Substitutions in a minibinder against a MaoC domain-containing protein dehydratase

The target is a MaoC domain-containing protein dehydratase from Halobacteria.

Target sequence: MPEKSMAELESLVGERRQTVTDLTVEAGKVAEFARAIESQNEMFYDGEAAREAEYDDVPAPLTFTRVAYFPRYRVGDDGSSFGFNLGFDPERTVHGEQEYEYSRPVTVGDTLDGTTELVDVYQKPGTDGTLTFAVLETTYTDADAEVVVIERRTRIEREAADSQ

Starting binder sequence: MKITATDGDATLIIKASPDGRRFIVTLKIGDAEHTQIFITKSEAARKAVLDNIFDSFFYAARKSRGAELVLVFKGKDADIETED

Here is the predicted structure of the unmutated complex.
């Protein structure tokens, strides 16, 4: 993908795109996720254990919305991260901060839609050249259109060494 | 509050803000460092974070070491320290 200029990236700031649809939180998927992170907590595997822990149903582990990366849940993928083509070189791209803001637990039985916004793009000098930051925020809403979790990710592209 | 657990070359650090609504989870393996932040907007969300955060949180470690990071921090052989 061709590199984008700062002016091109800045023109995308504030754009919103629906990037996840019908992400259904299924008990089997929760259990598989919990096993992948090696959780020993029975509440992820058993509704009775979840109710004993005072949940209405099995809660999903933290960061469960990461399963939205699977193509079956995406809407309108333009070949980029979360609906935005940043033009970042994958070999020079690293992850920065990742935040999850929960209004309530994600729970088995939820059906979530995700809307992603490119909320900021900026540059800072780094040790080995200019760093370009892109901040993406996905808001997950339930069937009643209430916000359940907001996920914020920062992507950082390092300057190419050969461009000197 | 701060909880630190170590297991070999892996270190898990969990920090909670004084109001108990913000949790910073850092996993360090060698020179690699991965950080996730959880912000809770309700008592139900805070309970879910607290119930979850003390089991195991190795998704970031999986990304840094590939797909098969198993049993990095399960509290079995980890040294655990707690600070206020």
């Amino acid at each position: 993908m061709p590199e984008k200029s700062m002016a091109e990236l800045e023109s995308l700031v504030g754009e919103r795109r629906q990037t996840v649809t019908d992400l259904t939180v299924e008990a089997g998927k929760v259990a598989e996720f919990a096993r992948a992170i090696e959780s020993q907590n029975e509440m992820f595997y058993d509704g009775e254990a979840a109710r004993e822990a005072e949940y209405d149903d099995v809660p999903a582990p933290l960061t469960f919305t990461r399963v939205a990366y699977f193509p079956r849940y995406r809407v309108g993928d333009d070949g980029s991260s979360f609906g935005f083509n940043l033009g970042f070189d994958p070999e020079r791209t690293v992850h920065g901060e990742q935040e999850y803001e929960y209004s309530r637990p994600v729970t088995v039985g939820d059906t979530l839609d995700g809307t992603t916004e490119l909320v900021d793009v900026y540059q800072k000098p780094g040790t080995d050249g200019t760093l370009t930051f892109a901040v993406l925020e996905t808001t997950y809403t339930d069937a009643d259109a209430e916000v359940v979790v907001i996920e914020r990710r920062t992507r950082i592209e390092r300057e190419a060494a050969d461009s000197q | 509050m701060k909880i630190t657990a170590t297991d070999g070359d892996a270190t898990l650090i969990i920090k909670a803000s004084p109001d108990g609504r913000r949790f910073i989870v850092t996993l360090k393996i060698g020179d690699a460092e991965h950080t996730q932040i959880f912000i809770t907007k309700s008592e139900a969300a805070r309970k879910a974070v607290l119930d979850n955060i003390f089991d195991s949180f190795f998704y970031a470690a999986r990304k840094s070491r590939g797909a098969e990071l198993v049993l990095v921090f399960k509290g079995k052989d980890a040294d655990i320290e707690t600070e206020d």

All structures and binding outcomes described here are computed predictions, not measurements.

1. Would A32V and S56V strengthen the binder's grip on the target? Yes, they are predicted to strengthen it. Binder Ser56 only grazes target Ile37, whereas Val56 packs against target Leu62, and binder Gln36 gains a hydrogen bond to target Gln98. Binder position 32 has no lasting contact either way, so the new hydrophobic pairing is the likelier cause, though neither substitution is tested alone. This variant becomes the incumbent, the design on which new substitutions are made.

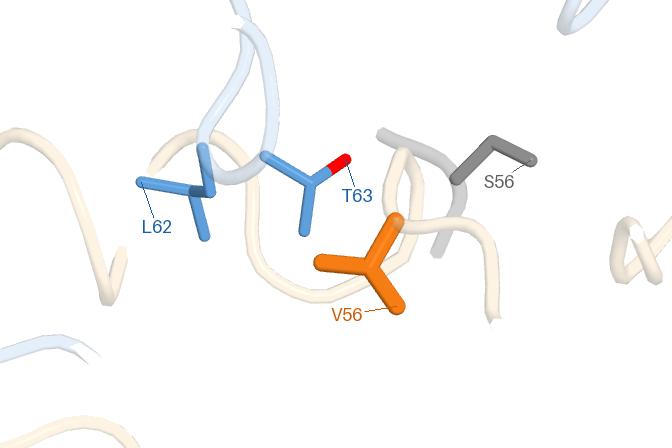
S56V near target Leu62 and Thr63, with the old binder laid onto the new pose, the old side chain gray, the new one orange and target residues blue. Only one of the repeated predictions is pictured each time, with dashes for its possible hydrogen bonds; the discussion ignores those that don't recur across predictions.

2. Are Q36M, I39P and I53K any cause for concern? Yes, binding is predicted to worsen greatly, with no reliable placement of the binder. In the incumbent, binder Ile39 forms backbone hydrogen bonds with target Tyr100 and Tyr102. Proline lacks an amide hydrogen and plausibly breaks this strand pairing. Met36 also gives up a polar side chain, and Lys53 may bring charge near target Leu62, so the blame could be shared. The incumbent stays.

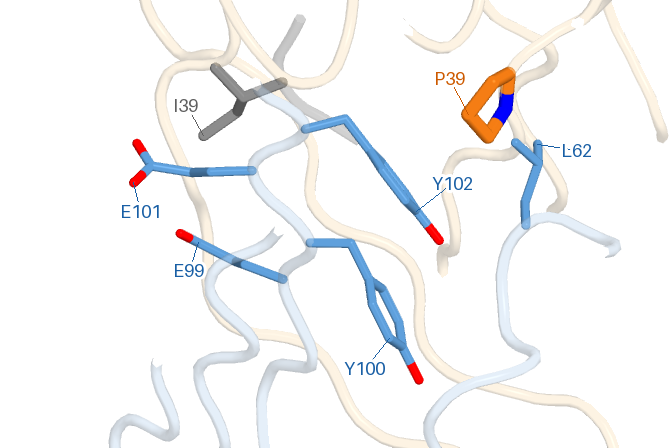
I39P laid onto the earlier pose, beside target Glu99, Tyr100, Glu101 and Tyr102.

3. What is the binding verdict on I37V, Y59A and A60V? Unfavorable: predicted binding is weaker. Binder Val37 keeps the strand contacts of isoleucine, and Val60 loses only a faint touch on target His95. Binder Tyr59 lies against target Arg66 and hydrogen bonds to its backbone, while Ala59 meets target Ile37 instead. The pose shifts and binder Val49 leaves target Leu62, perhaps because the tyrosine anchor is gone. The incumbent is kept.

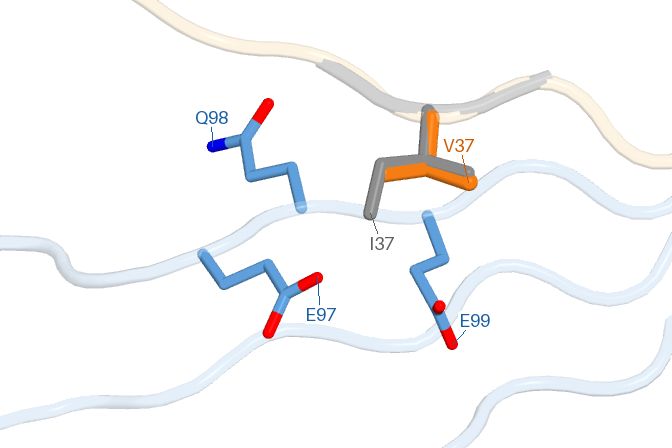
I37V beside target Glu97, Gln98 and Glu99.

4. Is it true that A44Y, D51L and V72I would leave binding unaffected? No, predicted binding drops sharply, and no credible complex emerges. Leucine cannot reproduce the side-chain hydrogen bond from binder Asp51 to target Tyr55. Tyrosine may also be too bulky where binder Ala44 meets target Pro105, while V72I is a milder change beside target Ile37. These effects cannot be separated, and all three substitutions are dropped.

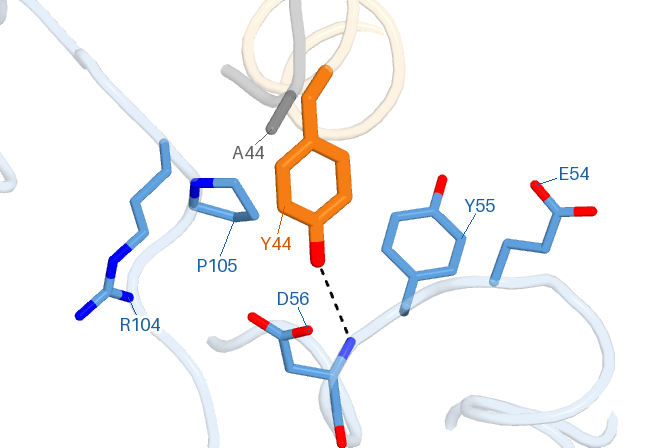
A44Y among target Glu54, Tyr55, Asp56, Arg104 and Pro105.

5. Would S42N and S64H tighten the binder's hold? No, the modelled hold is far weaker, with no dependable pose. Binder Ser42, in the loop before the helix, hydrogen bonds to the backbone of target Ser103, whereas binder Ser64 has no stable contact. The longer asparagine may not suit that short-range bond, although an effect of His64 cannot be excluded. The incumbent stands.

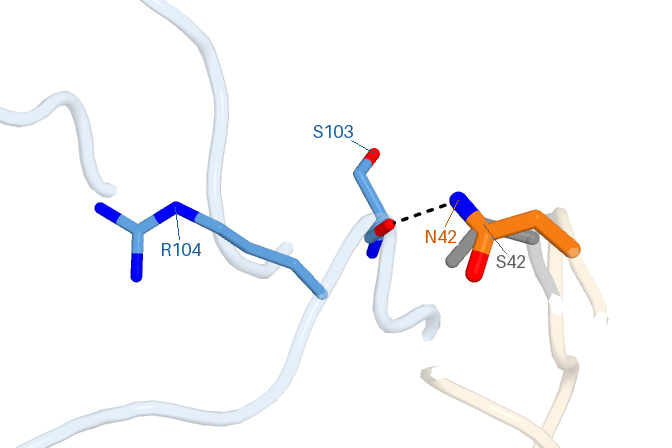
S42N next to target Ser103 and Arg104.

6. Should A45K, V56I and Y59F raise any concern about binding? Yes, it is predicted to become much worse, and the binder cannot be placed with confidence. Binder Ala45 nestles against target Tyr102 and Arg104, where lysine could bring crowding and charge repulsion. Phe59 lacks the hydroxyl that probably bonds to the backbone of target Arg66, and Ile56 adds bulk by target Leu62. Any of these might contribute, and none is kept.

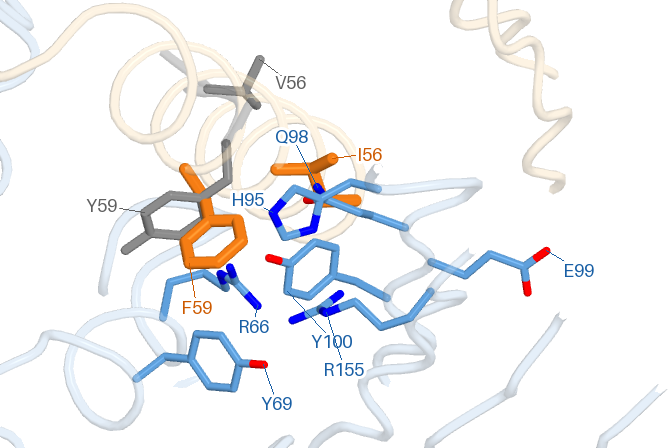
Y59F and V56I laid onto the earlier pose, with target residues including Arg66, His95, Gln98 and Tyr100.

7. What is the verdict on T35N, I39V and A48M? Favorable: computed binding is stronger. In the binder's helix, Ala48 reaches only target Pro105, but Met48 also reaches target Tyr55 and Leu62, apparently filling a hydrophobic pocket. Binder Val39 preserves the strand pairing and adds packing against target Glu99, while Asn35 makes a backbone hydrogen bond with target Gln98. Binder Arg62 gains a salt bridge to target Glu38, and binder Gln36 loses its hydrogen bond. The three substitutions share the credit and enter the incumbent.

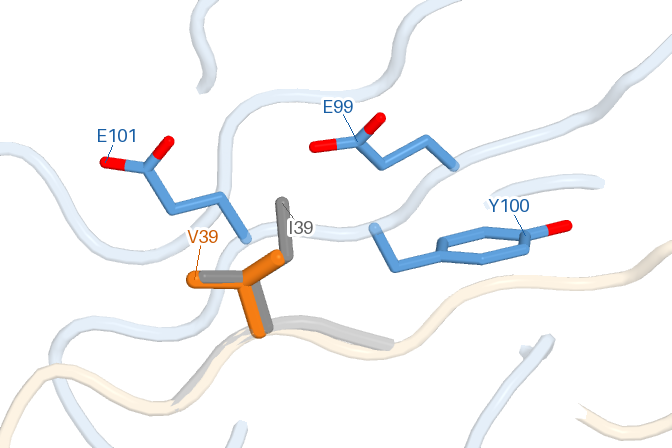
I39V alongside target Glu99, Tyr100 and Glu101.

8. Is it true that Q36L, V39I and M48Y would make no difference to binding? Yes, it is essentially unaffected in the prediction. Binder Tyr48 keeps methionine's partners and adds target Pro59, Ala60 and Tyr102, with a hydrogen bond to the Ala60 backbone. Binder Leu36 rests on target Gln98 and Tyr100, and Ile39 matches valine's contacts. However, binder Asn35 and Asn52 lose hydrogen bonds, and binder Ala44 leaves target Pro105. Gains and losses may cancel, and the incumbent remains.

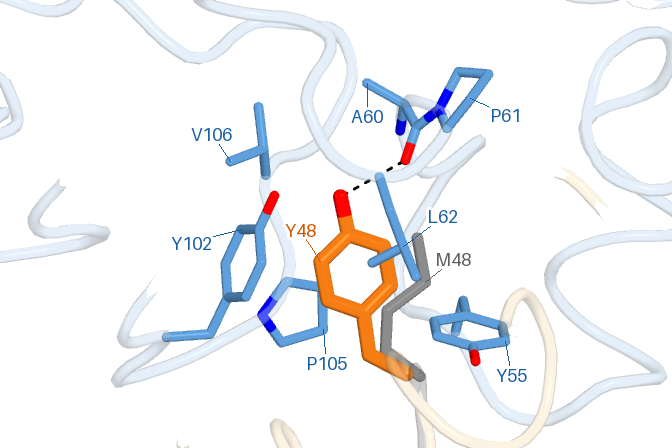
M48Y among target Tyr55, Ala60, Leu62, Tyr102 and Pro105.

9. Would N35S, V39M and R62N strengthen the grip? No, they are expected to weaken it. Binder Arg62 forms a salt bridge with target Glu38 and bonds to the backbone of target Ile37, but the shorter, neutral Asn62 does neither. Binder Ser35 loses the backbone bond to target Gln98, and Met39 keeps the strand pairing but no longer lies against target Glu99. Together these losses seem to outweigh new packing by binder Phe38 and Phe57. The incumbent is unchanged.

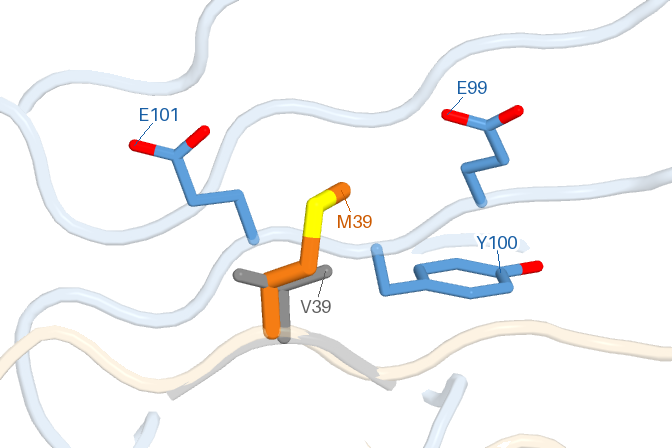
V39M facing target Glu99, Tyr100 and Glu101.

10. Is there any reason to worry about K47V, M48Q and I53M? Yes, predicted binding falls steeply, leaving no trustworthy pose. Binder Lys47 lies along target Glu54 and Tyr55 and hydrogen bonds to the backbone of target Ala53, a reach valine lacks. Binder Gln48 would put a polar amide into the hydrophobic site that methionine occupies. Either seems a likelier cause than replacing binder Ile53, which only brushes target Leu62. The variant is set aside.

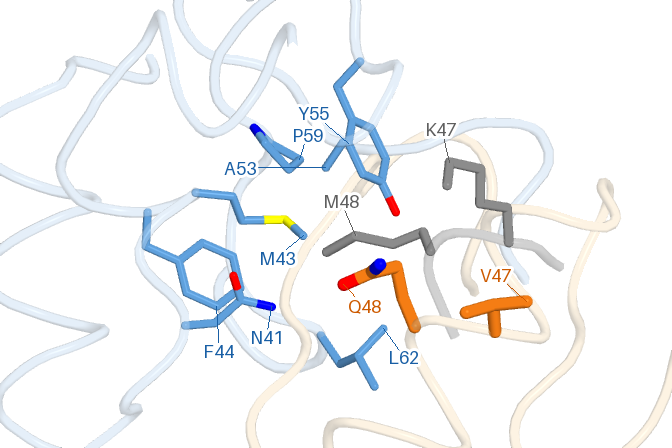
M48Q and K47V laid onto the earlier pose, near target Ala53, Tyr55, Pro59 and Leu62.

11. What is the binding verdict on M48L, F57P and D77N? Favorable: stronger binding is predicted. Binder Leu48 retains target Tyr55, Leu62 and Pro105, adds Pro59, and hydrogen bonds through its backbone to that tyrosine. Binder Phe57 has no persistent contact, whereas Pro57 sits against target Ile37 and Thr63 and may stiffen its loop. Binder Tyr59 also gains a hydrogen bond to target Thr63, although binder Val49 and Val56 lose their packing and Asn35 its backbone bond. Position 77 stays out of steady contact, so the other two substitutions probably matter more. All three pass into the incumbent.

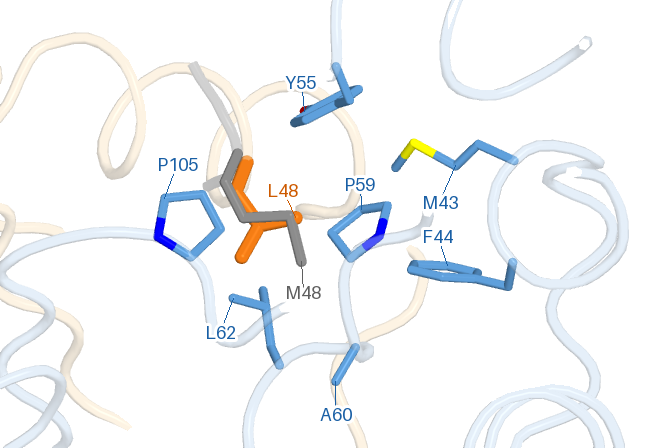
M48L among target Phe44, Tyr55, Pro59, Leu62 and Pro105.

12. Is it true that P57L, A60E and A61Q would leave binding as it is? No, modelled binding drops. Binder Leu57 keeps target Ile37 but trades Thr63 for Phe33, and binder Tyr59 loses its hold on target Thr63 too. Binder Glu60 and Gln61 offer little contact, while binder Lys63 ends up near the like charge of target Arg158. The lost threonine contacts and this repulsion may explain the decline. The incumbent stays.

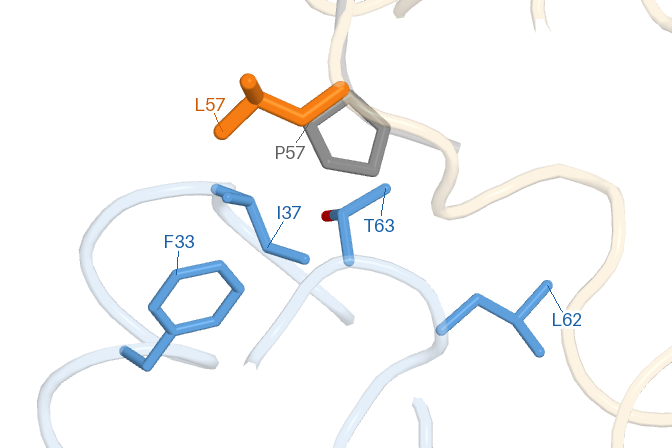
P57L beside target Phe33, Ile37, Leu62 and Thr63.

13. Would Q36S, D51V and Y59W improve the binder's grip? No, the predicted grip is far weaker. Binder Tyr59 engages target Thr63 and Arg66, but the larger Trp59 finds no stable partner. Binder Val51 exchanges the hydrogen bond to target Tyr55 for packing against target Asn41, Met43 and Phe44. Although binder Ser36 bonds to target Gln98, the pose moves and binder Arg22 loses its salt bridge to target Glu99. The lost polar contacts may be what aligns the binder. Nothing is carried forward.

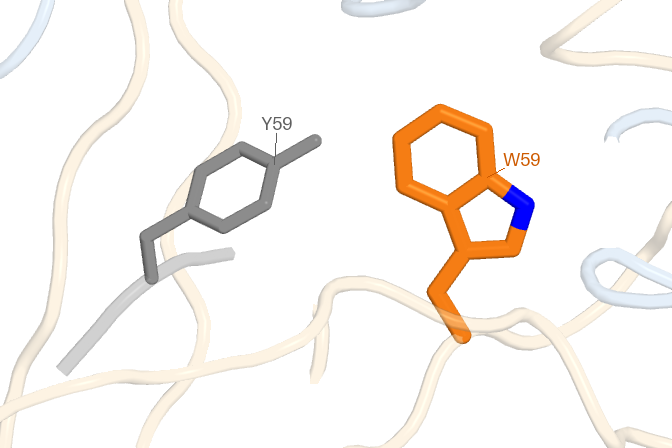
Y59W with the old binder laid onto the new pose and no target residue close enough to draw.

14. Are K47L and V56A any cause for concern? Yes, binding is expected to be much poorer, and no convincing pose is found. Leucine lacks the amino group with which binder Lys47 probably bonds to the backbone of target Ala53. Binder Val56 by now only skims target Leu62, so suspicion falls mainly on losing the lysine. That agrees with trial 10, though neither trial isolates it. The incumbent holds.

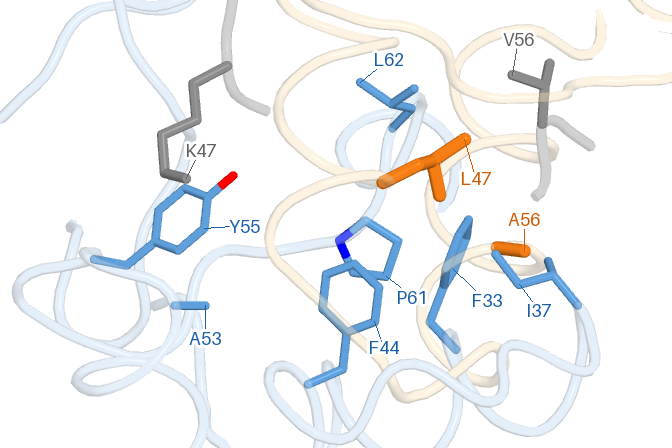
K47L and V56A laid onto the earlier pose, near target Ile37, Ala53, Tyr55 and Leu62.

15. What is the verdict on I24T, K74S and T82I? Indifferent: no real change in binding is predicted. Binder positions 24 and 82 have no regular target contact before or after. Binder Ser74 gives up lysine's salt bridge to target Glu38, which suggests that this pairing contributes little, as is common for salt bridges exposed to water. The incumbent is retained.

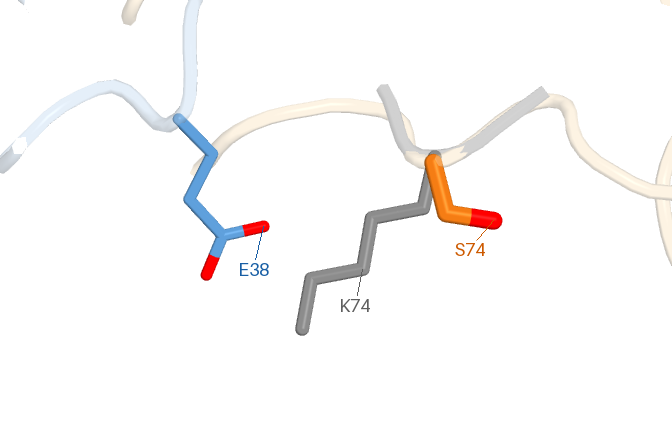
K74S near target Glu38.

16. Is it true that A44K and D55S would leave binding unaffected? Yes, computed binding is about the same. Binder Lys44 still rests on target Pro105 and adds a salt bridge to target Asp56. Meanwhile, binder Ser55 loses aspartate's hydrogen bond to target Ser39. The two effects may offset each other, or both may be small. Neither substitution is adopted.

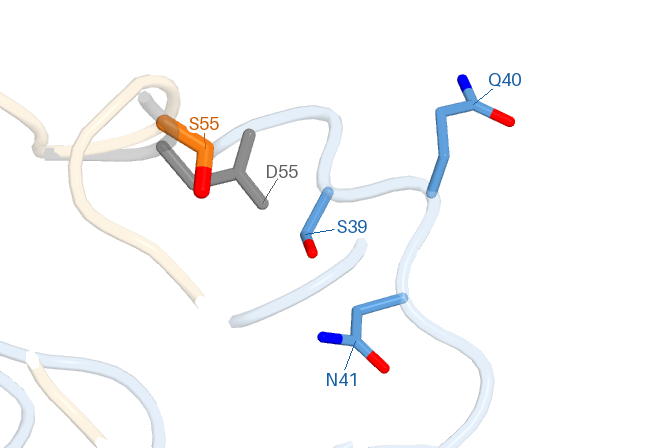
D55S beside target Ser39, Gln40 and Asn41.

The best design is the incumbent from trial 11, carrying A32V, T35N, I39V, A48L, S56V, F57P and D77N. It is predicted to bind far better than the start, with a confidently modelled interface.

Final binder sequence: MKITATDGDATLIIKASPDGRRFIVTLKIGDVEHNQIFVTKSEAARKLVLDNIFDVPFYAARKSRGAELVLVFKGKNADIETED

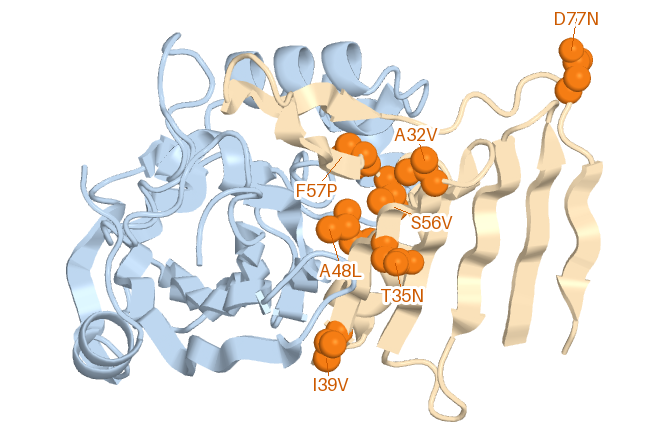
The whole final complex, with the target pale blue, the binder pale orange and side chains that differ from the start as orange spheres.

The predictions favor a binder that pairs its backbone at positions 37, 39 and 41 with target Gln98, Tyr100 and Tyr102. Strand-forming valine or isoleucine suits binder position 39, with aromatic Phe38 beside it covering target Leu62 and Tyr100. In the helix, they favor a sizeable hydrophobic residue at position 48, such as leucine, among target Tyr55, Pro59, Leu62 and Pro105. Further along, binder Pro57 and Tyr59 together cover target Ile37, Thr63 and Arg66.

The predictions also favor keeping binder Ala45 small and preserving the hydrogen-bonding side chains of binder Ser42, Lys47, Asp51 and Tyr59. Every variant that replaces one of these fares worse, although always alongside other substitutions. With the same caution, the things to avoid in the binder are proline in the pairing strand, a polar amide at position 48, and purely hydrophobic side chains at positions 47 and 51.